The target is a NifB/NifX family molybdenum-iron cluster-binding protein from Sulfuricurvum sp.

Target sequence: MIIAMPIRTSSLDAALAPLFGNAKFFAFATDATQIDVIKMEQLGGRDVARTLIANNVDVLITSHLGLNPFALLKSYGIKVYFAGEERLTISDALKLFYANELAEVTSDNFDSLLGEHDHHGETHGHSHSHGHTCCTQHSHA

Starting nanobody, numbered sequentially along the chain: QLQLVESGGGLVQAGGSMRLSCAASRNVAGISVGWHRQAPGKQRELVAKIFRSLTSYADSVKGRFTISRDNTKNTVYLQMNSLKVEDTAVYYCAARDPAVLPTYWGQGTQVTVSS

Predicted structure:
């Protein structure tokens, strides 16, 4: 099982990054004693998700993930776990994951755990389709 | 654009050992490579994968199979020990291109384990 985590620095026990697509570093682990840290050459949620897929990642632990990257990861069988809102290190996240204390992100709970596209808010809008309502949801990524 | 060629398959008695090779047409050091197998009448399944120094195995082969890589030869190996009749399958190596996400597959090599 290969577990990926966005991290703030290149340290082997760095804190998890608050963002997915803009994280400059990722940790990859098979267990708490085998950890590899990689500087990401391509940023952006889609390109980072494609990198995780190409690296045969099984699990992503993250505090942030856009709906489009989530759908892409899920379509390749990558499970996503919510790291929570508090600061965790790599070792904290792995400990919680192996203790089954992290919630798996599914299509049903995505909004409640990650919600980012709702708070992306667009309190003004810019973007997409102003003047007509999107029918089913979401995706304001 | 990436080509993969498997070799090393054949007939082996149960309890025996065999090593498969996956030769790549270019450097795969930064790319994850996997071994899959397909037994008659079954779906193709992942057996082992390697990404940098990280390795992962299906439960059915843990402790018996070992994946490794020689980056100077652009080759990934699958060492199979304590072979069982149920390991009989066509074995494929696979890699993914991050830019476009197609899986590149080898042509496969037959492994037959006789009792």
């Amino acid at each position: 099982m290969i577990i990926a985590m966005p991290i703030r620095t290149s340290s082997l026990d760095a804190a998890l990054a608050p963002l997915f697509g803009n994280a400059k570093f990722f940790a990859f682990a098979t267990d708490a004693t085998q950890i590899d840290v990689i500087k990401m050459e391509q940023l952006g949620g889609r390109d980072v998700a494609r990198t995780l897929i190409a690296n045969n990642v099984d699990v992503l632990i993250t505090s942030h993930l856009g709906l489009n990257p989530f759908a892409l990861l899920k379509s390749y069988g990558i499970k996503v776990y919510f790291a929570g809102e508090e600061r965790l290190t790599i070792s904290d996240a792995l400990k919680l994951f192996y203790a089954n204390e992290l919630a798996e992100v599914t299509s049903d709970n995505f909004d409640s755990l990650l919600g980012e596209h709702d708070h992306h808010g667009e309190t003004h809008g810019h973007s997409h389709s102003h003047g007509h309502t999107c029918c089913t949801q979401h995706s304001h990524a | 654009q990436l080509q993969l060629v498997e070799s090393g398959g054949g007939l082996v008695q149960a309890g025996g050992s065999m090593r498969l090779s996956c030769a790549a047409s270019r450097n795969v050091a930064g790319i994850s490579v996997g071994w899959h197998r397909q037994a008659p009448g079954k779906q193709r399944e992942l057996v082992a994968k390697i990404f940098r120094s990280l390795t992962s195995y299906a439960d059915s082969v843990k402790g018996r199979f070992t994946i490794s890589r020689d980056n100077t030869k652009n080759t990934v190996y699958l060492q199979m020990n304590s072979l069982k009749v149920e390991d009989t399958a066509v074995y494929y190596c696979a890699a993914r291109d991050p830019a476009v996400l197609p899986t590149y597959w080898g042509q496969g090599t037959q492994v037959t384990v006789s009792s």

All structures and outcomes here come from computation and interface scoring, with none measured by experiment.

## Trial 1: R96K

Problem: Can lysine stand in for Arg96 in the binder's CDR3 loop?

Solution: R96K ranks far worse than the start. Arg96 rests against target Ile53 and Ala54 and hydrogen-bonds to the Ile53 backbone. The lysine variant cannot be placed reliably, suggesting that positive charge alone does not reproduce arginine's role.

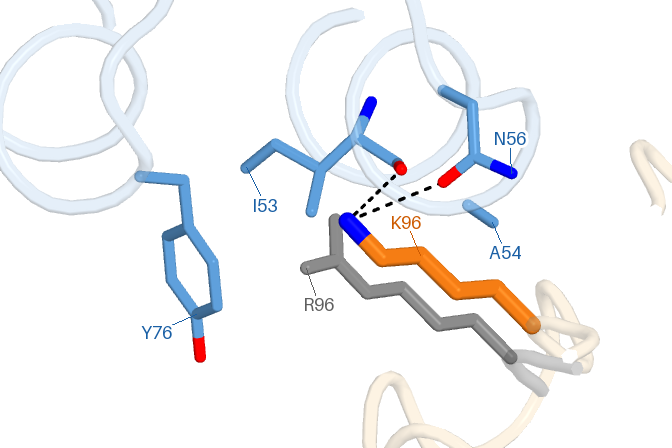
R96K, with the old side chain gray, the new one orange, and target Ile53, Ala54, Asn56 and Tyr76 blue. In every panel, a dashed line is a polar contact in that particular model; some don't hold up in repeat predictions, and the text doesn't count them.

## Trial 2: R96V

Problem: Does a small hydrophobic side chain suit the same position?

Solution: Predicted affinity falls with R96V. Valine's side chain cannot make arginine's hydrogen bond, but without a dependable model of the complex, the cause remains uncertain.

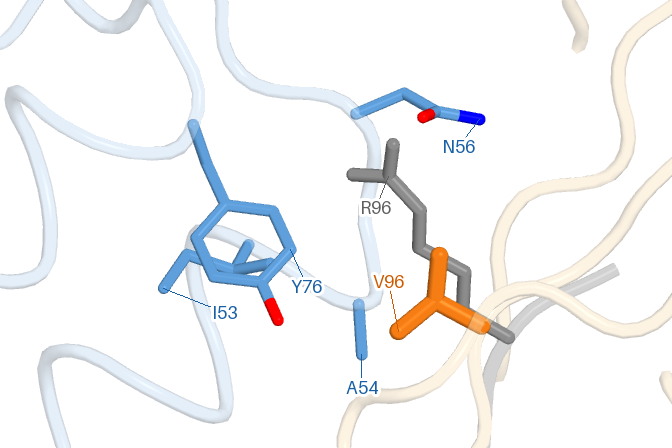
R96V beside target Ile53 and Ala54.

## Trial 3: R96Q and A99Q

Problem: What if glutamine replaces both Arg96 and Ala99 in CDR3?

Solution: R96Q with A99Q is far inferior by the score. In the start, Arg96 bonds to the backbone of target Ile53, and Ala99's backbone bonds to target Arg50. The variant has no convincing binding geometry, and neither replacement can be blamed alone.

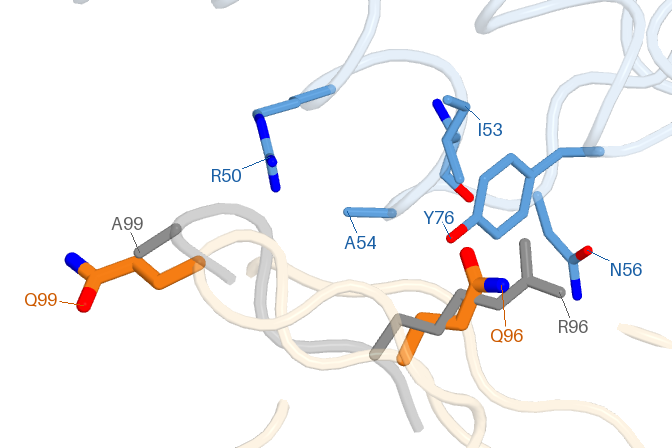
R96Q and A99Q near target Arg50, Ile53 and Ala54.

## Trial 4: F51L

Problem: How does leucine compare with Phe51 in the binder's CDR2?

Solution: Predicted affinity rises sharply with F51L, which becomes the running best. Phenylalanine touches target Phe28, Ile38 and Asn55; leucine keeps Phe28 and Asn55 and trades Ile38 for Ile2. A smaller, more flexible side chain may fit more comfortably against these hydrophobic strand residues.

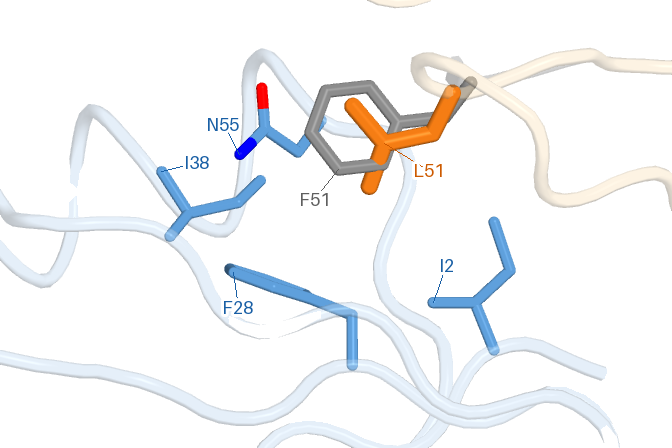
F51L among target Ile2, Phe28, Ile38 and Asn55.

## Trial 5: L101I

Problem: Can Leu101 in CDR3 be exchanged for its isomer, isoleucine?

Solution: L101I ranks worse than the running best. Leucine lies against Arg50, Ile53 and Tyr76 on the target's helices, and isoleucine loses Ile53. Branching closer to the backbone probably makes its shape a poorer match.

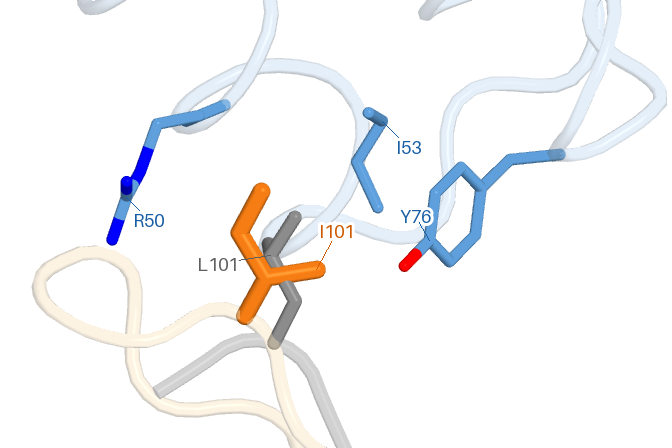
L101I with target Arg50, Ile53 and Tyr76.

## Trial 6: L101V

Problem: What about the shorter valine at binder position 101?

Solution: L101V lowers predicted affinity steeply. Of leucine's target partners, only Tyr76 remains. Binder Pro98 and Ala99 also lose their backbone hydrogen bonds to target Arg50, and binder Arg52 stops packing against target Asp36. Leucine's reach may help seat the surrounding loop.

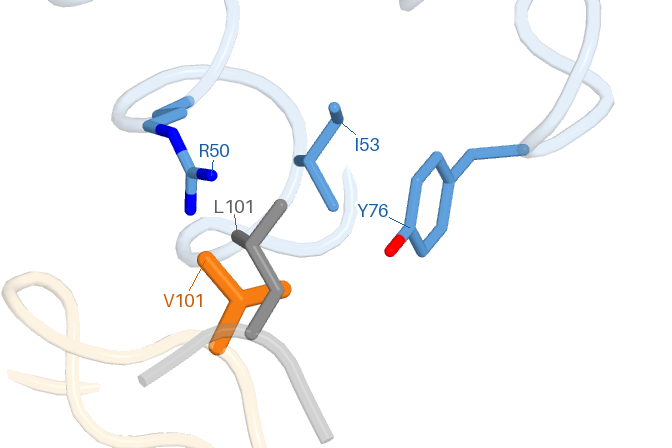
L101V near target Arg50, Ile53 and Tyr76.

## Trial 7: P98A and A99E

Problem: What happens with alanine at binder position 98 and glutamate at 99?

Solution: P98A with A99E ranks about level with the running best and is not kept. Both backbone hydrogen bonds to target Arg50 disappear, contact with target Ala54 fades, and glutamate forms no salt bridge. These losses do not explain the steady ranking.

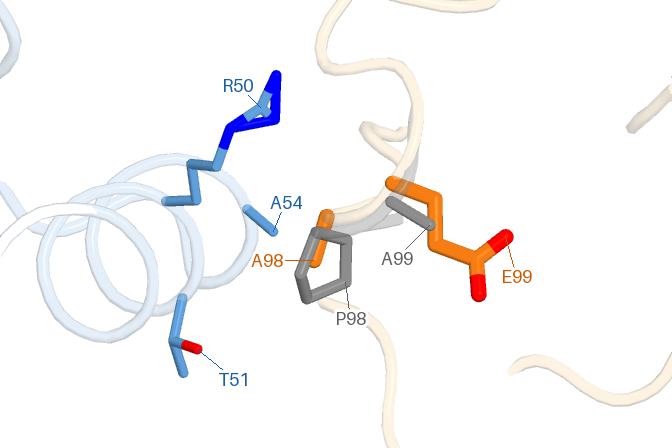
P98A and A99E beside target Arg50, Thr51 and Ala54.

## Trial 8: T55L and L101E

Problem: How does the binder respond to leucine at 55 and glutamate at 101?

Solution: T55L with L101E ranks far worse. Thr55 only grazes target Thr30 and Gln34, whereas Leu101 nestles against the helices. No reliable complex emerges for the variant. A charge beside the target's hydrophobic Ile53 could be costly, though the two replacements are not separated.

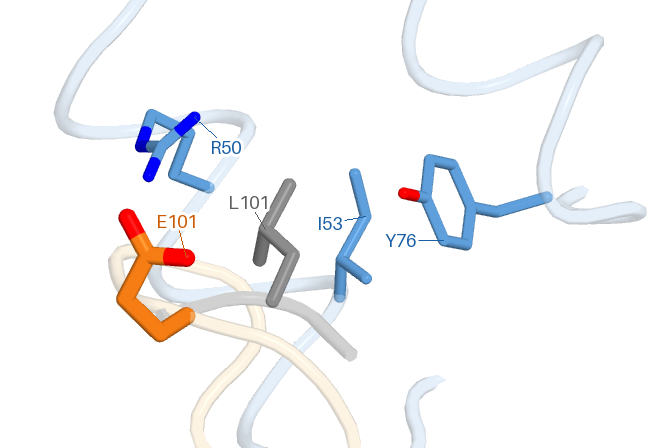
L101E laid onto the earlier design's pose, with target Arg50, Ile53 and Tyr76.

## Trial 9: P98A and P102T

Problem: What follows from replacing both CDR3 prolines?

Solution: P98A with P102T is superior by the score, and both join F51L in the running best. Ala98 keeps the backbone hydrogen bond to target Arg50 but gives up packing against Ala54. Binder position 102 has no lasting target contact before or after. The gain may reflect altered loop flexibility, and the credit belongs to the pair.

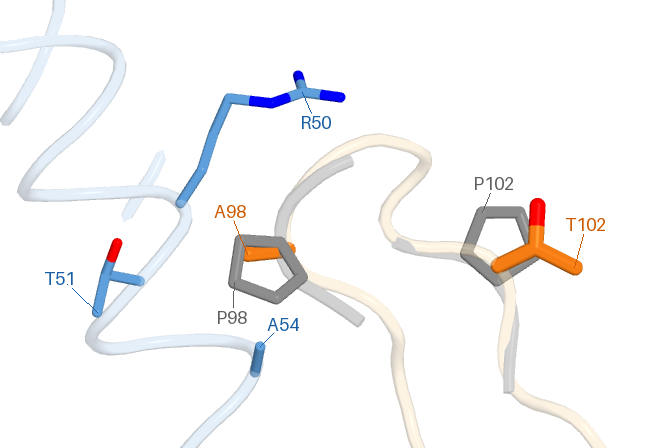
P98A and P102T, with target Arg50, Thr51 and Ala54.

## Trial 10: A98W

Problem: How does tryptophan fare in place of the binder's new Ala98?

Solution: With A98W, predicted affinity falls a long way. Tryptophan touches target Gln42, Arg50, Thr51 and Ala54, but the binder shifts, and its positions 98 and 99 lose their backbone hydrogen bonds to Arg50. The bulky ring seems to gain contact by displacing the loop.

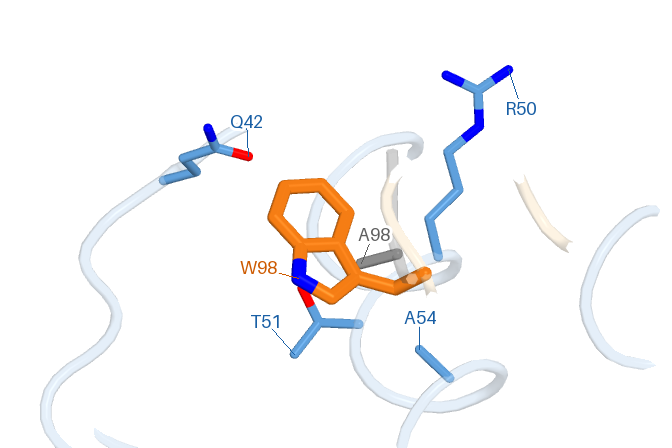
A98W against target Gln42, Arg50, Thr51 and Ala54.

## Trial 11: R96G

Problem: What if binder position 96 has no side chain at all?

Solution: R96G leaves predicted affinity about unchanged, and the running best stands. Arginine here touches target Ile53, Ala54 and Tyr76 and bonds to the Ile53 backbone, while glycine merely brushes Ala54. In this design, arginine's contacts may only just repay the cost of confining a long, charged side chain.

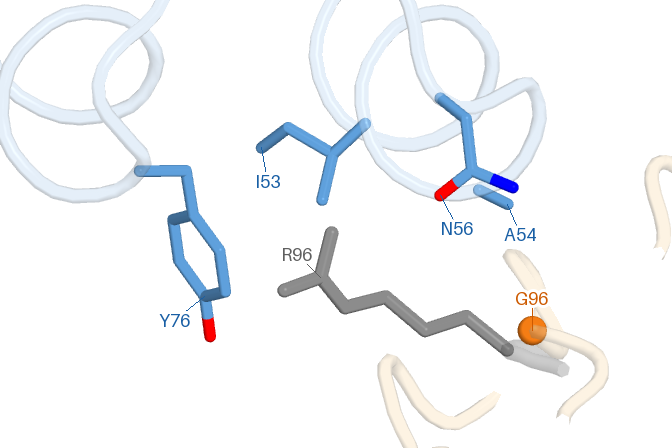
R96G near target Ile53, Ala54 and Tyr76.

## Trial 12: L101P

Problem: Can proline take over from the binder's Leu101?

Solution: L101P is far inferior by the score. Proline touches target Tyr76 and adds a backbone hydrogen bond to it, but leaves Arg50 and Ile53. Binder Arg96 also loses its bond to Ile53. The new bond apparently cannot make up for leucine's broader packing.

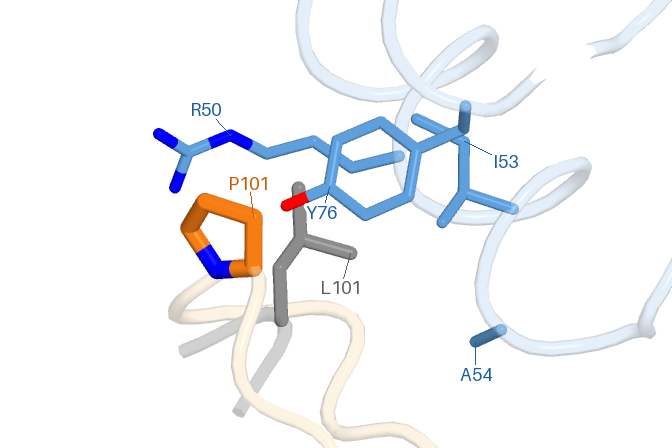
L101P with target Arg50, Ile53 and Tyr76.

## Trial 13: L101I

Problem: Does isoleucine at 101 behave differently now that CDR3 lacks its prolines?

Solution: This time L101I ranks far worse. Isoleucine retains target Arg50, Ile53 and Tyr76, so its own partners do not explain the drop. Elsewhere, binder Lys62 gains a salt bridge to target Asp31 and binder Arg52 loses packing against target Asp36, perhaps reflecting a less favorable overall fit.

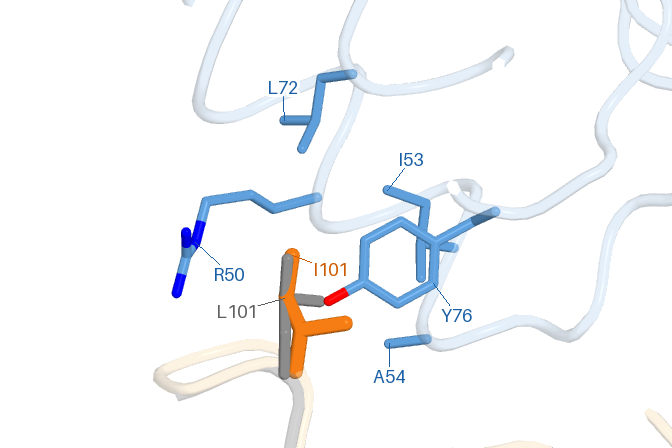
L101I among target Arg50, Ile53, Leu72 and Tyr76.

## Trial 14: R96I

Problem: What does isoleucine do at binder position 96?

Solution: R96I ranks better and is carried forward. It gives up arginine's hydrogen bond and contact with target Tyr76 but still covers Ile53 and Ala54, while binder Leu101 now reaches target Leu72. A compact hydrophobic group plausibly suits this nonpolar patch. The similar valine ranks worse in the starting design, so the preference may depend on the intervening replacements.

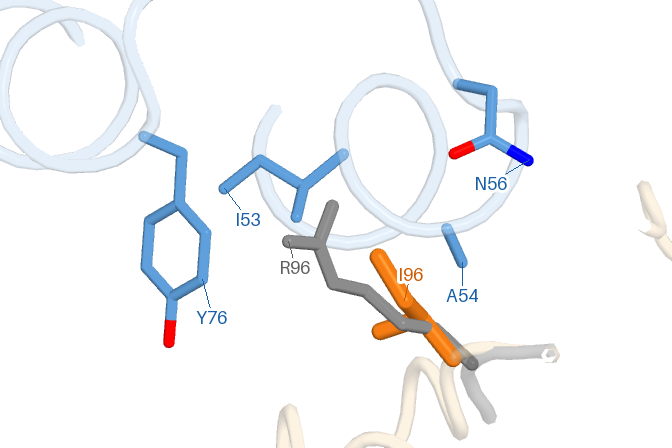
R96I beside target Ile53, Ala54 and Tyr76.

## Trial 15: I96L and A99Y

Problem: How do leucine at 96 and tyrosine at 99 work together in CDR3?

Solution: Predicted affinity falls sharply for I96L with A99Y. Leucine keeps target Ile53 and Ala54, and tyrosine's backbone bonds to target Arg50, which Ala99 by now only skims. However, binder Leu101 loses target Leu72, and binder Ser56 loses packing against target Met1. Either replacement could be responsible.

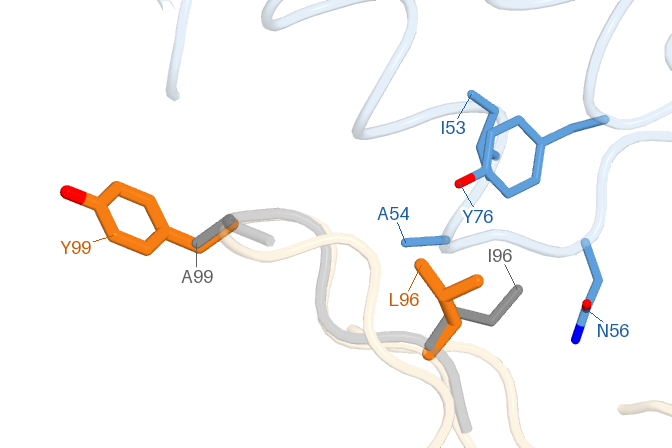
I96L and A99Y, with target Ile53, Ala54 and Tyr76.

## Trial 16: S32N and R52I

Problem: What if Ser32 in CDR1 becomes asparagine and Arg52 in CDR2 becomes isoleucine?

Solution: By the score, S32N with R52I is far inferior. Ser32 touches target Asn55 and Asn56 and hydrogen-bonds to Asn56; asparagine engages only Asn55. Isoleucine keeps target Ile38 but forfeits arginine's salt bridge to Asp36. New hydrogen bonds from binder Ser53 to Asp36 seem not to compensate, though each replacement's share of the loss is unknown.

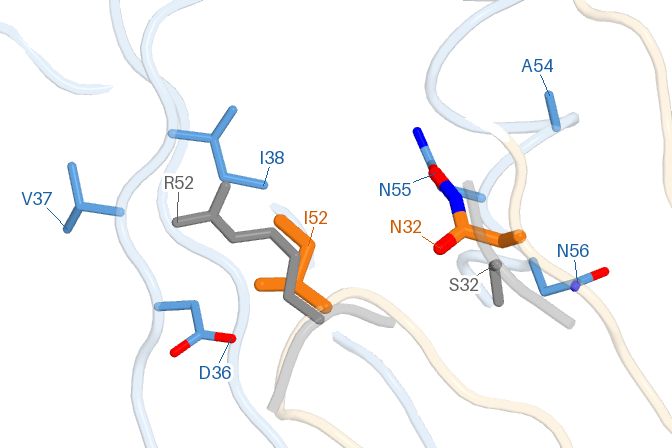
S32N and R52I near target Asp36, Ile38, Asn55 and Asn56.

## Trial 17: S32R

Problem: Does arginine suit binder position 32?

Solution: S32R ranks far worse than the running best. Serine fits closely against the target's Asn55 and Asn56 loop, where arginine may be too large. The variant has no trustworthy docked structure to confirm this.

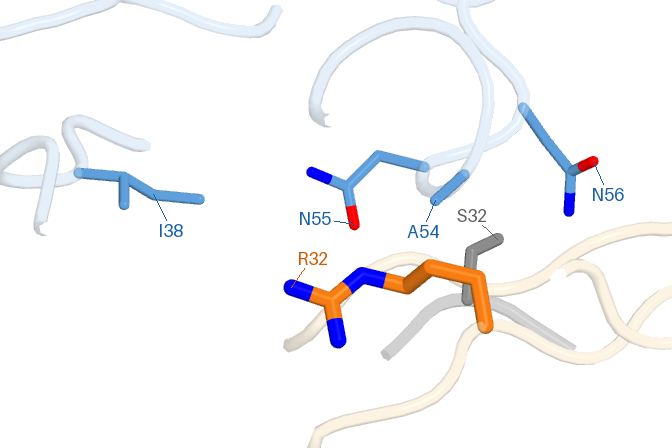
S32R beside target Asn55 and Asn56.

## The overall best

The design from trial 14, carrying F51L, R96I, P98A and P102T, is the overall best. It ranks far better than the start, and its interface is predicted with confidence.

Final sequence: QLQLVESGGGLVQAGGSMRLSCAASRNVAGISVGWHRQAPGKQRELVAKILRSLTSYADSVKGRFTISRDNTKNTVYLQMNSLKVEDTAVYYCAAIDAAVLTTYWGQGTQVTVSS

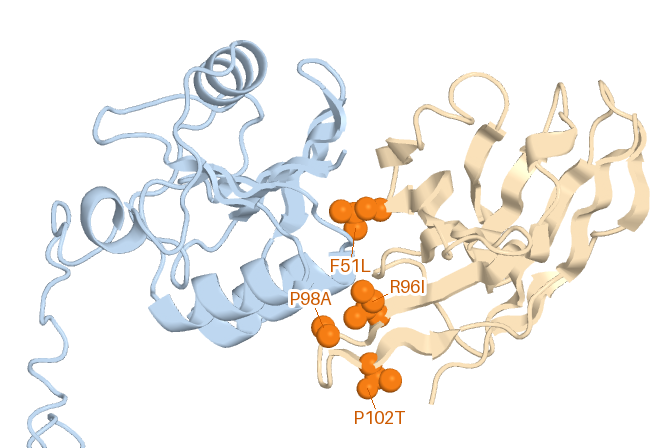
The whole final complex, with the target pale blue, the binder pale orange and side chains that differ from the start as orange spheres.

## What this target wants

The predictions favor well-fitted aliphatic side chains on two target patches. On the strands, binder Leu51 meets target Ile2 and Phe28 and is strongly preferred to phenylalanine. On the helices, binder Ile96 covers target Ile53 and Ala54, while binder Leu101 spans target Arg50, Ile53, Leu72 and Tyr76. Position 96 appears to depend on context, but every variant lacking Leu101 ranks worse, even with isoleucine there.

Polar contacts complete the modelled interface. Binder Lys49 and Arg52 form salt bridges with target Asp58 and Asp36, respectively, and binder Ser32 and Ser56 hydrogen-bond to target Asn56 and the Met1 backbone. Binder Leu54 adds packing across the strands, although it, Lys49 and Ser56 are never varied.

In CDR3, the predictions favor Ala98 and Thr102 together over the two prolines. They argue against tryptophan at 98, arginine at 32 and shortening or reshaping Leu101, and, less certainly, against giving up the Arg52 salt bridge.